User: The target is insulin from Euacanthomorphacea.

Target sequence: MLFFSVFINIHLYLFTYYLFCPEHLCGSHLVDALYLVCGDRGFFYNPKRDRGIVEQCCHKPCNIFDLQNYCN

Starting antibody Fv: VH: QVQLQESGPGLVKPSETLSLTCTVSGGSISGYFWSWVRQPPGKGLEWIGYIDDSGTANYNPSLKSRLTISVDMSKSQFSLTLSSATAADTAVYYCARDDMEKPDIASDYWGQGTLVTVSS VL: DIVMTQSPLSLPVTPGEPASISCRSSQSLLNPNGDSLLAWYLQKPGQSPQLLIYLASKRASGVPDRFSGSGSGTDFTLKISRVEAEDVGVYYCMQDLQLPETFGQGTRLEIK

Folding the sequences together gives this model.
């Protein structure tokens, strides 16, 4: 009932976000995606020191699970 | 011999835009990250942001709403603008570079710095 | 933001004697490879910062071996085995694990 409605809304939000963020996440769009995915956990992000997230998510398309690897 | 030289007006009026350029001579812009760091007189260092050779920038959130960093490959220059300047923006501004092929090494080559004073 | 805290903030030393500067981060600086992304800079009077140590313990090119860095995670130390007159200036620790990159307040090393 209530939890089912919340569950559906969360899935629709993530699906909608993916549709409005094209297959590549770069710059501020990548940071915004990390904020959404990691939430209270926070995340590591400094492309100058670790290019992995840029190669995985900017130069190639990435999904929610790829982004979760950079959560604290 | 690679040289980094900061340039711009030494005096900026409050509410106006602070603009600086870092000119790179004796070397390439490609293959490096280019950073701005500032230091208010008598105080510590504050990271401003950096830009890569493709024009992708990363900014300090405390300055992001007023800050633009850009690169001009044809002039071997990268630039900083900070709108709505206040006295708190008075500082020595440094440019620095990081080698993309050596991501483990922190910024190891810096310009000499240029003082910008924000005052009436 | 990761807060970097240095102690002492002022460090008078006699030439030839050792010096030690502490830096503590508000969060772990370990990356997934087990490296601590902590650097030490020296800013001599009237000069721009120069890199001394990166990855907590690696000396930058041209830095004398009397400088050494140690520590991991949140607690870091810079040691100078024998202070020379040319070592005068302000020492900063800095983290670049995550943005914004942040510096400690600085430790002013002075000759007594």

Model: All structures and binding effects here are computed predictions rather than measurements.

User: I number each chain sequentially, with H: for heavy, L: for light and no prefix for the target. L:Leu97 in CDR-L3 rests against Phe44. Is the L:L97Y mutant a weaker or stronger partner?

Model: Stronger, the predictions suggest, and it becomes the running best. L:Tyr97 touches Phe43 and Phe44, hydrogen-bonds to Asn72 and the Phe44 backbone, and pairs backbones with Tyr45. L:Asn31, L:Leu37 and L:Gln98 also gain contacts. A ring with a polar tip likely suits this aromatic loop.

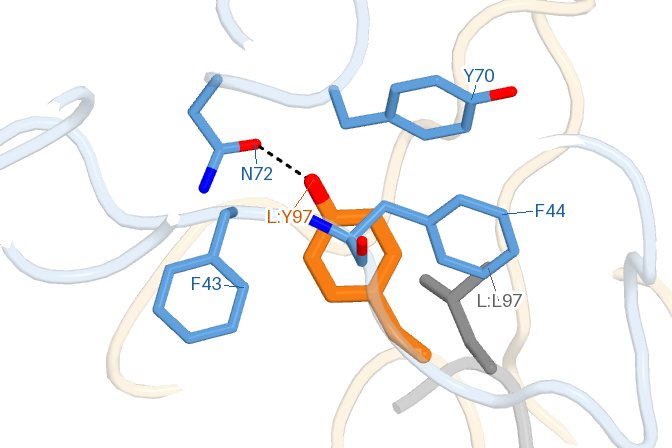
L:L97Y beside Phe43, Phe44 and Asn72, with the old side chain gray, the new one orange and target residues blue. These views use one predicted model apiece and draw its polar contacts as dashes; the discussion ignores those that don't recur across predictions.

User: H:Ser107 grazes Lys48 and Arg49, while L:Leu99 touches Tyr45 and Asn46 and pairs backbones with Tyr45. What happens to binding with H:S107L plus L:L99V?

Model: It probably deteriorates sharply. No reliable pose emerges, so contacts cannot explain the loss, and neither edit can be singled out.

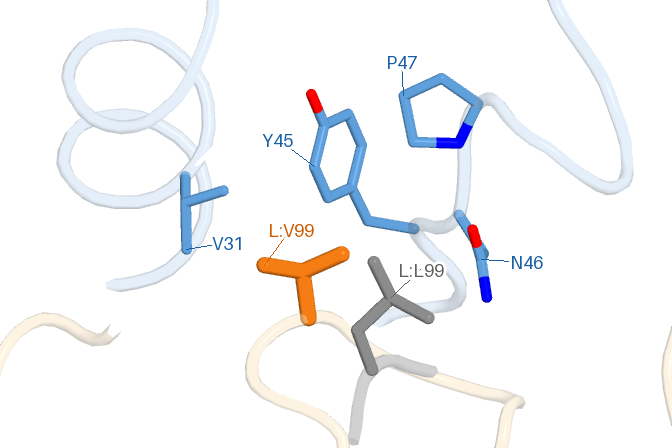
L:L99V near Tyr45, Asn46 and Pro47.

User: L:Gln98 touches Phe43 and hydrogen-bonds to its backbone, while L:Leu99 lies along Tyr45 and Asn46. Would L:Q98Y with L:L99Y compromise the binder's hold?

Model: Yes, a severe loss is predicted, again without a trustworthy pose. Both mutants replacing L:Leu99 fare badly, hinting that its shape matters, though each carries another edit.

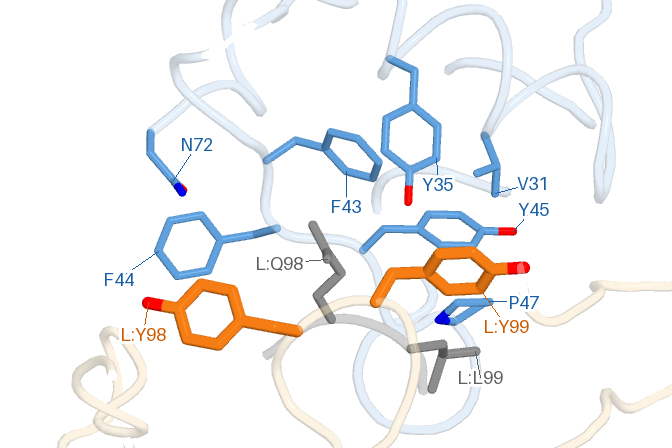
L:Q98Y and L:L99Y near Phe43, Phe44, Tyr45 and Pro47.

User: In CDR-L1, L:Pro32 and L:Leu37 both touch Phe44. Describe the change in predicted affinity from L:P32I with L:L37I.

Model: Predicted affinity falls. L:Ile32 makes no lasting contact, and L:Ile37 meets Arg49 instead. L:Asn31 loses Phe44, while L:Tyr97 loses Phe43 and its bond to the Phe44 backbone. Together the edits seem to loosen the packing around Phe44.

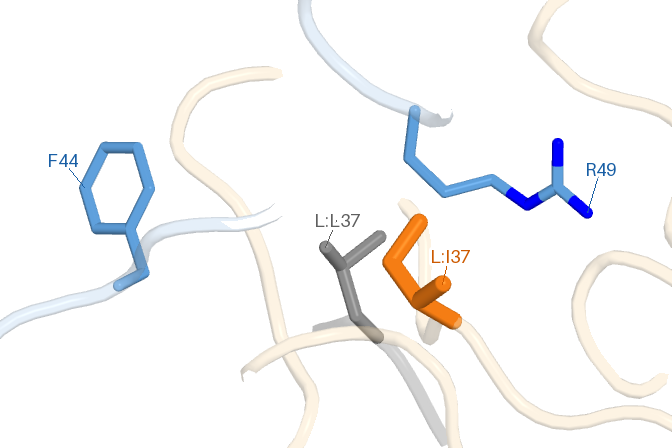
L:L37I with Phe44 and Arg49.

User: H:Phe33 in CDR-H1 contacts Lys48 and Arg51. H:Tyr50 in CDR-H2 lies against Lys48, hydrogen-bonding to its backbone and to Asn46. How does H:F33G with H:Y50F change affinity?

Model: It probably lowers it. H:Gly33 has no stable contact, and H:Phe50 keeps only the packing against Lys48. H:Ser35 gains a bond to Lys48, but CDR-L3 loses some contact with Phe43 and Tyr45. Less enclosure of Lys48 may be responsible, though the edits' effects cannot be separated.

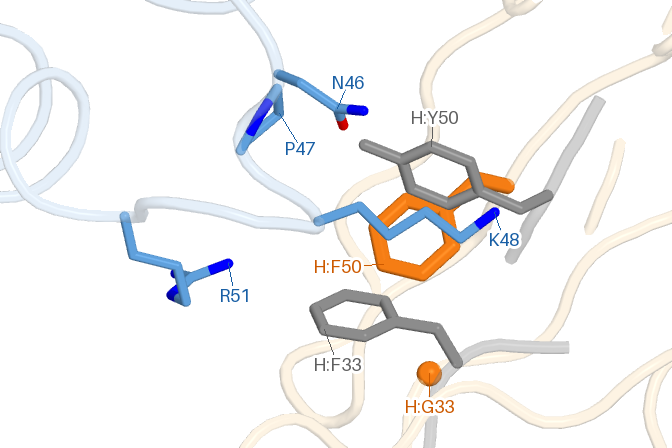
H:F33G and H:Y50F around Asn46, Lys48 and Arg51.

User: H:Pro103 in CDR-H3 touches Arg49, and L:Tyr97 engages Phe43 through Tyr45 and Asn72. What is the expected outcome of H:P103L with L:Y97H?

Model: Probably about unchanged binding, so the running best stays. H:Leu103 makes a backbone hydrogen bond to Arg49, which L:Leu37 now touches. L:His97 keeps the Phe44 packing and the bonds to Tyr45 and Asn72, and bonds to the Phe43 backbone. Another polar ring can apparently do much of tyrosine's job.

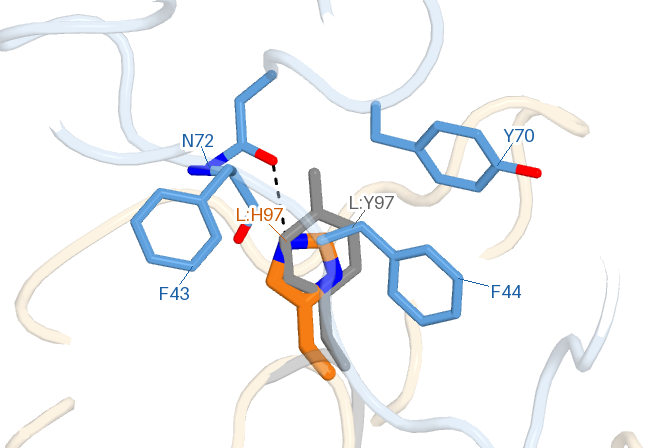
L:Y97H beside Phe43, Phe44 and Asn72.

User: L:Asn31 in CDR-L1 sits against Phe44. Is the L:N31H mutant a weaker or stronger partner?

Model: Stronger, by prediction, and the edit joins L:L97Y in the running best. L:His31 keeps Phe44 and reaches Asp50, touching and hydrogen-bonding to it, although L:Pro32 loses Phe44. The imidazole likely serves both neighbors, offering a flat face to the ring and a donor to the carboxylate.

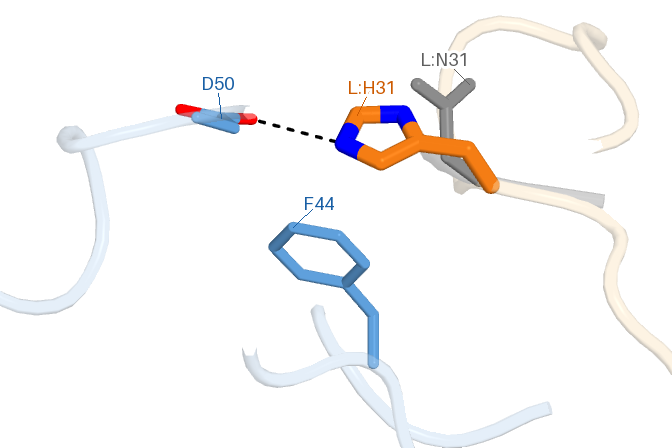
L:N31H with Phe44 and Asp50.

User: H:Phe33 now touches only Lys48. L:Asp96 lies against Arg49, forms a salt bridge with it, and bonds through its backbone to Asn46. What happens with H:F33M plus L:D96A?

Model: Binding probably deteriorates. H:Met33 touches Lys48 and Arg51, and L:Ala96 retains everything but the salt bridge. Among other shifts, L:Glu101 pairs with Arg49, while CDR-L3 loses some packing against Phe43 and Tyr45. Removing a negative charge beside Arg49 is a plausible cause, but it is not isolated.

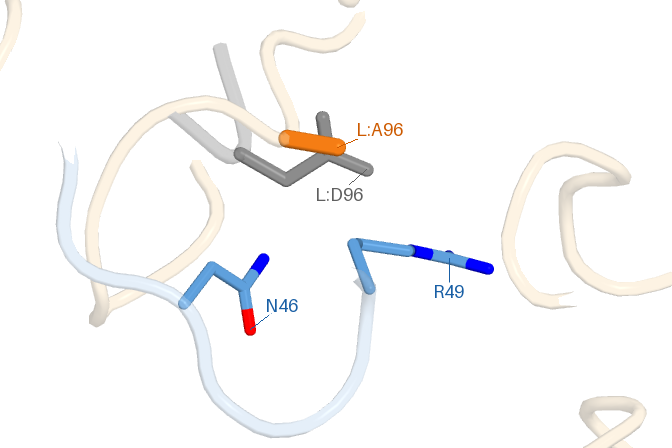
L:D96A near Asn46 and Arg49.

User: H:Tyr50 flanks Lys48 and bonds to its backbone and to Asn46. Would H:Y50S compromise the hold?

Model: Yes, the predicted hold weakens greatly. H:Ser50 makes no consistent contact, and H:Ile105 loses its backbone bond to Arg49, though H:Phe33 picks up Pro47. Serine keeps a hydroxyl but is presumably too short to support Lys48.

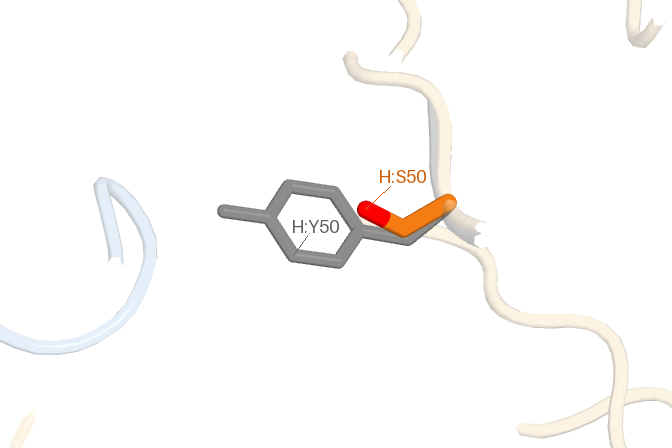
H:Y50S, with the old binder laid onto the new pose and no target residue close enough to draw.

User: L:Leu37 touches Phe44. Describe the change in predicted affinity from L:L37R.

Model: Predicted affinity holds roughly steady, and the edit is not kept. L:Arg37 lies against Arg49, bringing like charges together. L:Leu99 gains Pro47, and H:Tyr50 loses its hydrogen bonds. The contacts do not explain why this is tolerated.

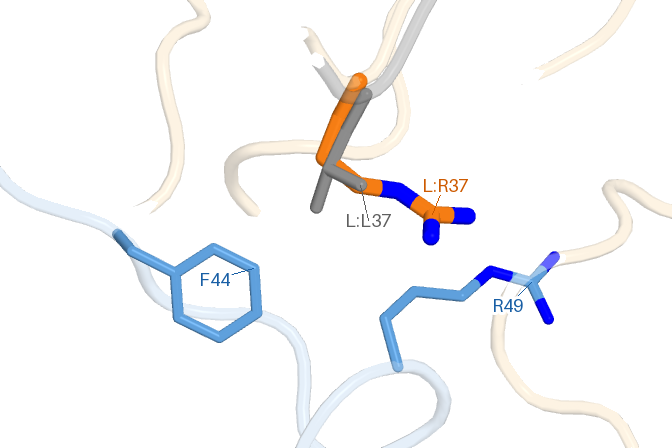
L:L37R with Phe44 and Arg49.

User: L:Glu101 in CDR-L3 hydrogen-bonds to Asn46 and forms a salt bridge with Lys48. How does L:E101Y change affinity?

Model: It probably lowers it drastically. With no dependable pose, the new contacts are unknown, but a bulky neutral ring likely deprives Lys48 of a countercharge and crowds the site.

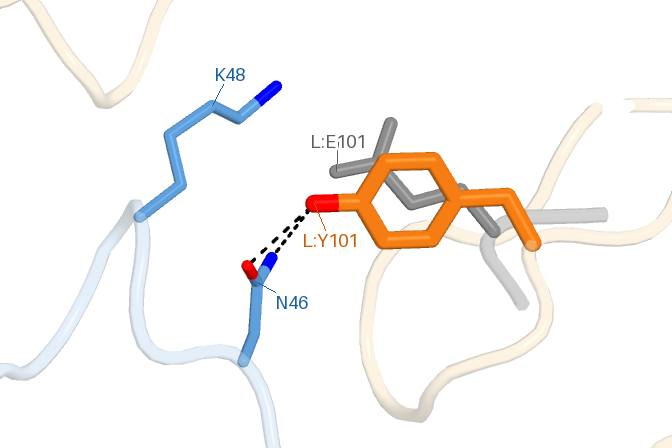
L:E101Y near Asn46 and Lys48.

User: L:Tyr97 still engages Phe43 through Tyr45 and Asn72. What is the expected outcome of the reversal L:Y97L?

Model: Probably diminished binding. L:Leu97 touches only Phe44, which L:Pro32 regains and L:Leu37 loses. Tyrosine's wider packing and hydrogen bonds appear to matter even with L:His31 present.

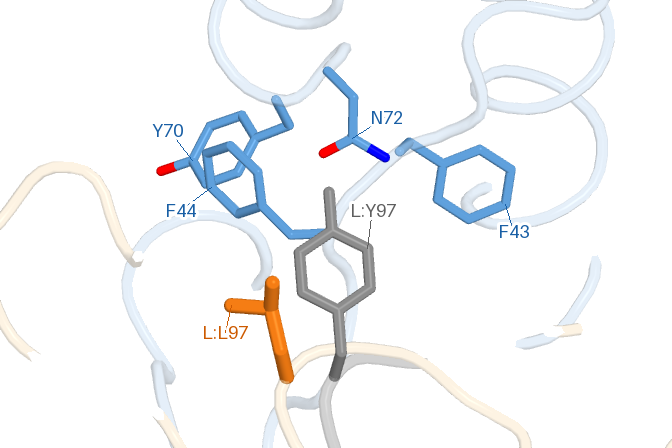
L:Y97L beside Phe43, Phe44 and Asn72.

User: Returning to H:Tyr50 and its contacts with Asn46 and Lys48, is the H:Y50L mutant a weaker or stronger partner?

Model: Weaker, as modelled. H:Leu50 touches Lys48 without hydrogen bonds. H:Ser107 bonds to Lys48, and H:Phe33 and L:Leu99 reach Pro47, but L:Tyr97 loses its bond to the Phe44 backbone. Leucine costs less than serine, suggesting that bulk supplies part of tyrosine's value.

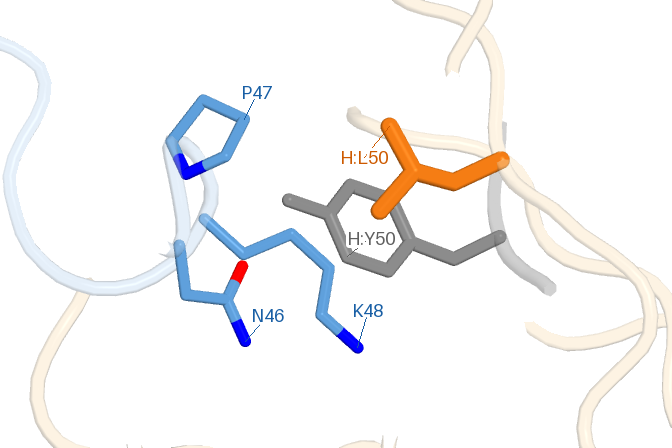
H:Y50L near Asn46, Pro47 and Lys48.

User: H:Phe33 rests on Lys48, and H:Ser107 only brushes Lys48 and Arg49. What happens with H:F33E plus H:S107T?

Model: Binding probably improves, and both edits enter the running best. H:Glu33 still touches Lys48, H:Thr107 remains peripheral, and H:Tyr50 loses its hydrogen bonds, so contacts do not explain the gain. Extra negative charge near this basic stretch may help, but no new salt bridge appears, and neither edit can take sole credit.

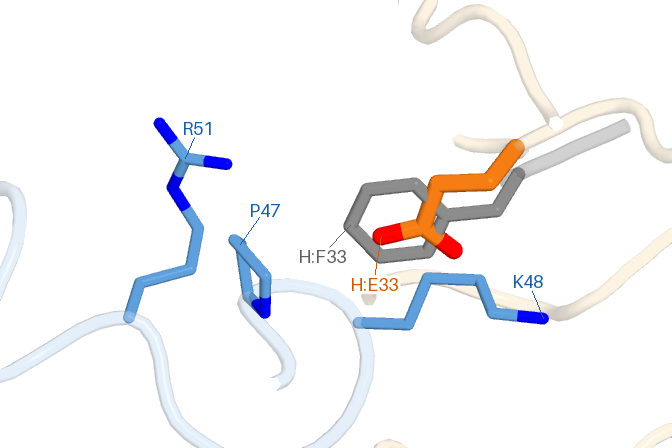
H:F33E near Pro47, Lys48 and Arg51.

User: H:Glu33 touches Lys48, and L:Tyr97 contacts Phe43 through Tyr45 and Asn72. Would H:E33F with L:Y97L compromise the hold?

Model: Yes, a large loss is expected. H:Phe33 touches Lys48, H:Tyr50 regains its bonds, and H:Thr107 bonds to Lys48. However, L:Leu97 keeps only Phe44, and L:His31, L:Leu37 and L:Gln98 each lose packing. The drop exceeds that for L:Y97L alone, hinting that H:Glu33 contributes, although the backgrounds differ.

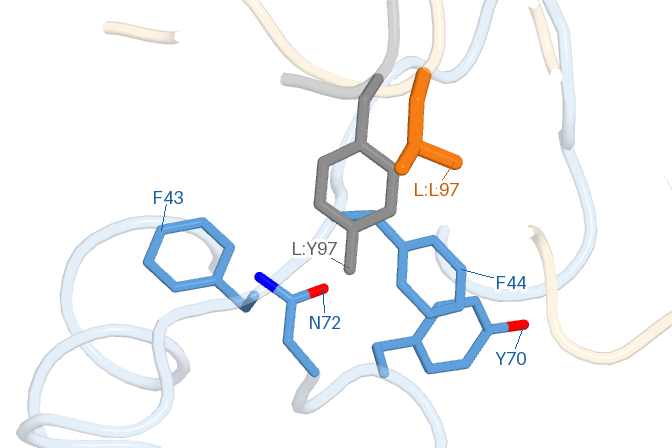
L:Y97L with Phe43, Phe44, Tyr70 and Asn72.

User: Which design is best overall?

Model: The one carrying H:F33E, H:S107T, L:N31H and L:L97Y. It is predicted to bind far better than the start, with a confidently modelled interface.

Its sequence: VH: QVQLQESGPGLVKPSETLSLTCTVSGGSISGYEWSWVRQPPGKGLEWIGYIDDSGTANYNPSLKSRLTISVDMSKSQFSLTLSSATAADTAVYYCARDDMEKPDIATDYWGQGTLVTVSS VL: DIVMTQSPLSLPVTPGEPASISCRSSQSLLHPNGDSLLAWYLQKPGQSPQLLIYLASKRASGVPDRFSGSGSGTDFTLKISRVEAEDVGVYYCMQDYQLPETFGQGTRLEIK

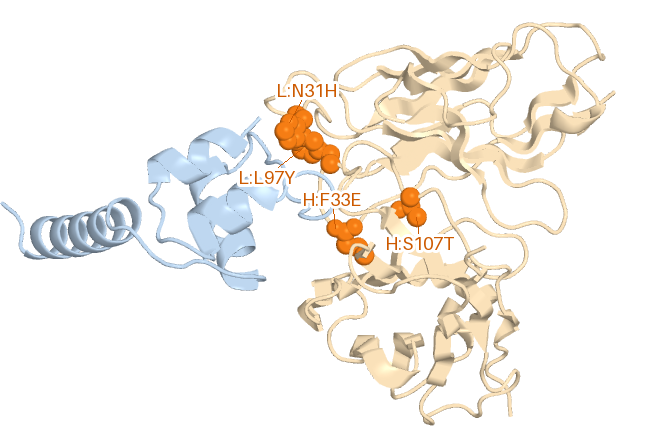
The whole final complex, with the target pale blue, the binder pale orange and side chains that differ from the start as orange spheres.

User: What does this target want from a binder?

Model: The predictions favor matching both halves of the loop from Phe43 to Asp50. The aromatic half suits polar rings: tyrosine, or possibly histidine, at L:97, and histidine at L:31 to span Phe44 and Asp50. L:Gln98 and L:Leu99 add packing and hydrogen bonds to the target's backbone.

Lys48 and Arg49 favor acidic partners. H:Asp98, L:Asp96 and L:Glu101 supply salt bridges, and H:Glu33 is favored alongside H:Thr107. H:50 does best with tyrosine, seemingly more for its ring against Lys48 than for its hydrogen bonds.

The predictions argue against shrinking H:Tyr50, putting a neutral ring at L:101 or returning L:97 to leucine. On the less direct evidence of paired edits, they also discourage replacing L:Leu99, neutralizing L:Asp96, or placing isoleucine at both L:32 and L:37.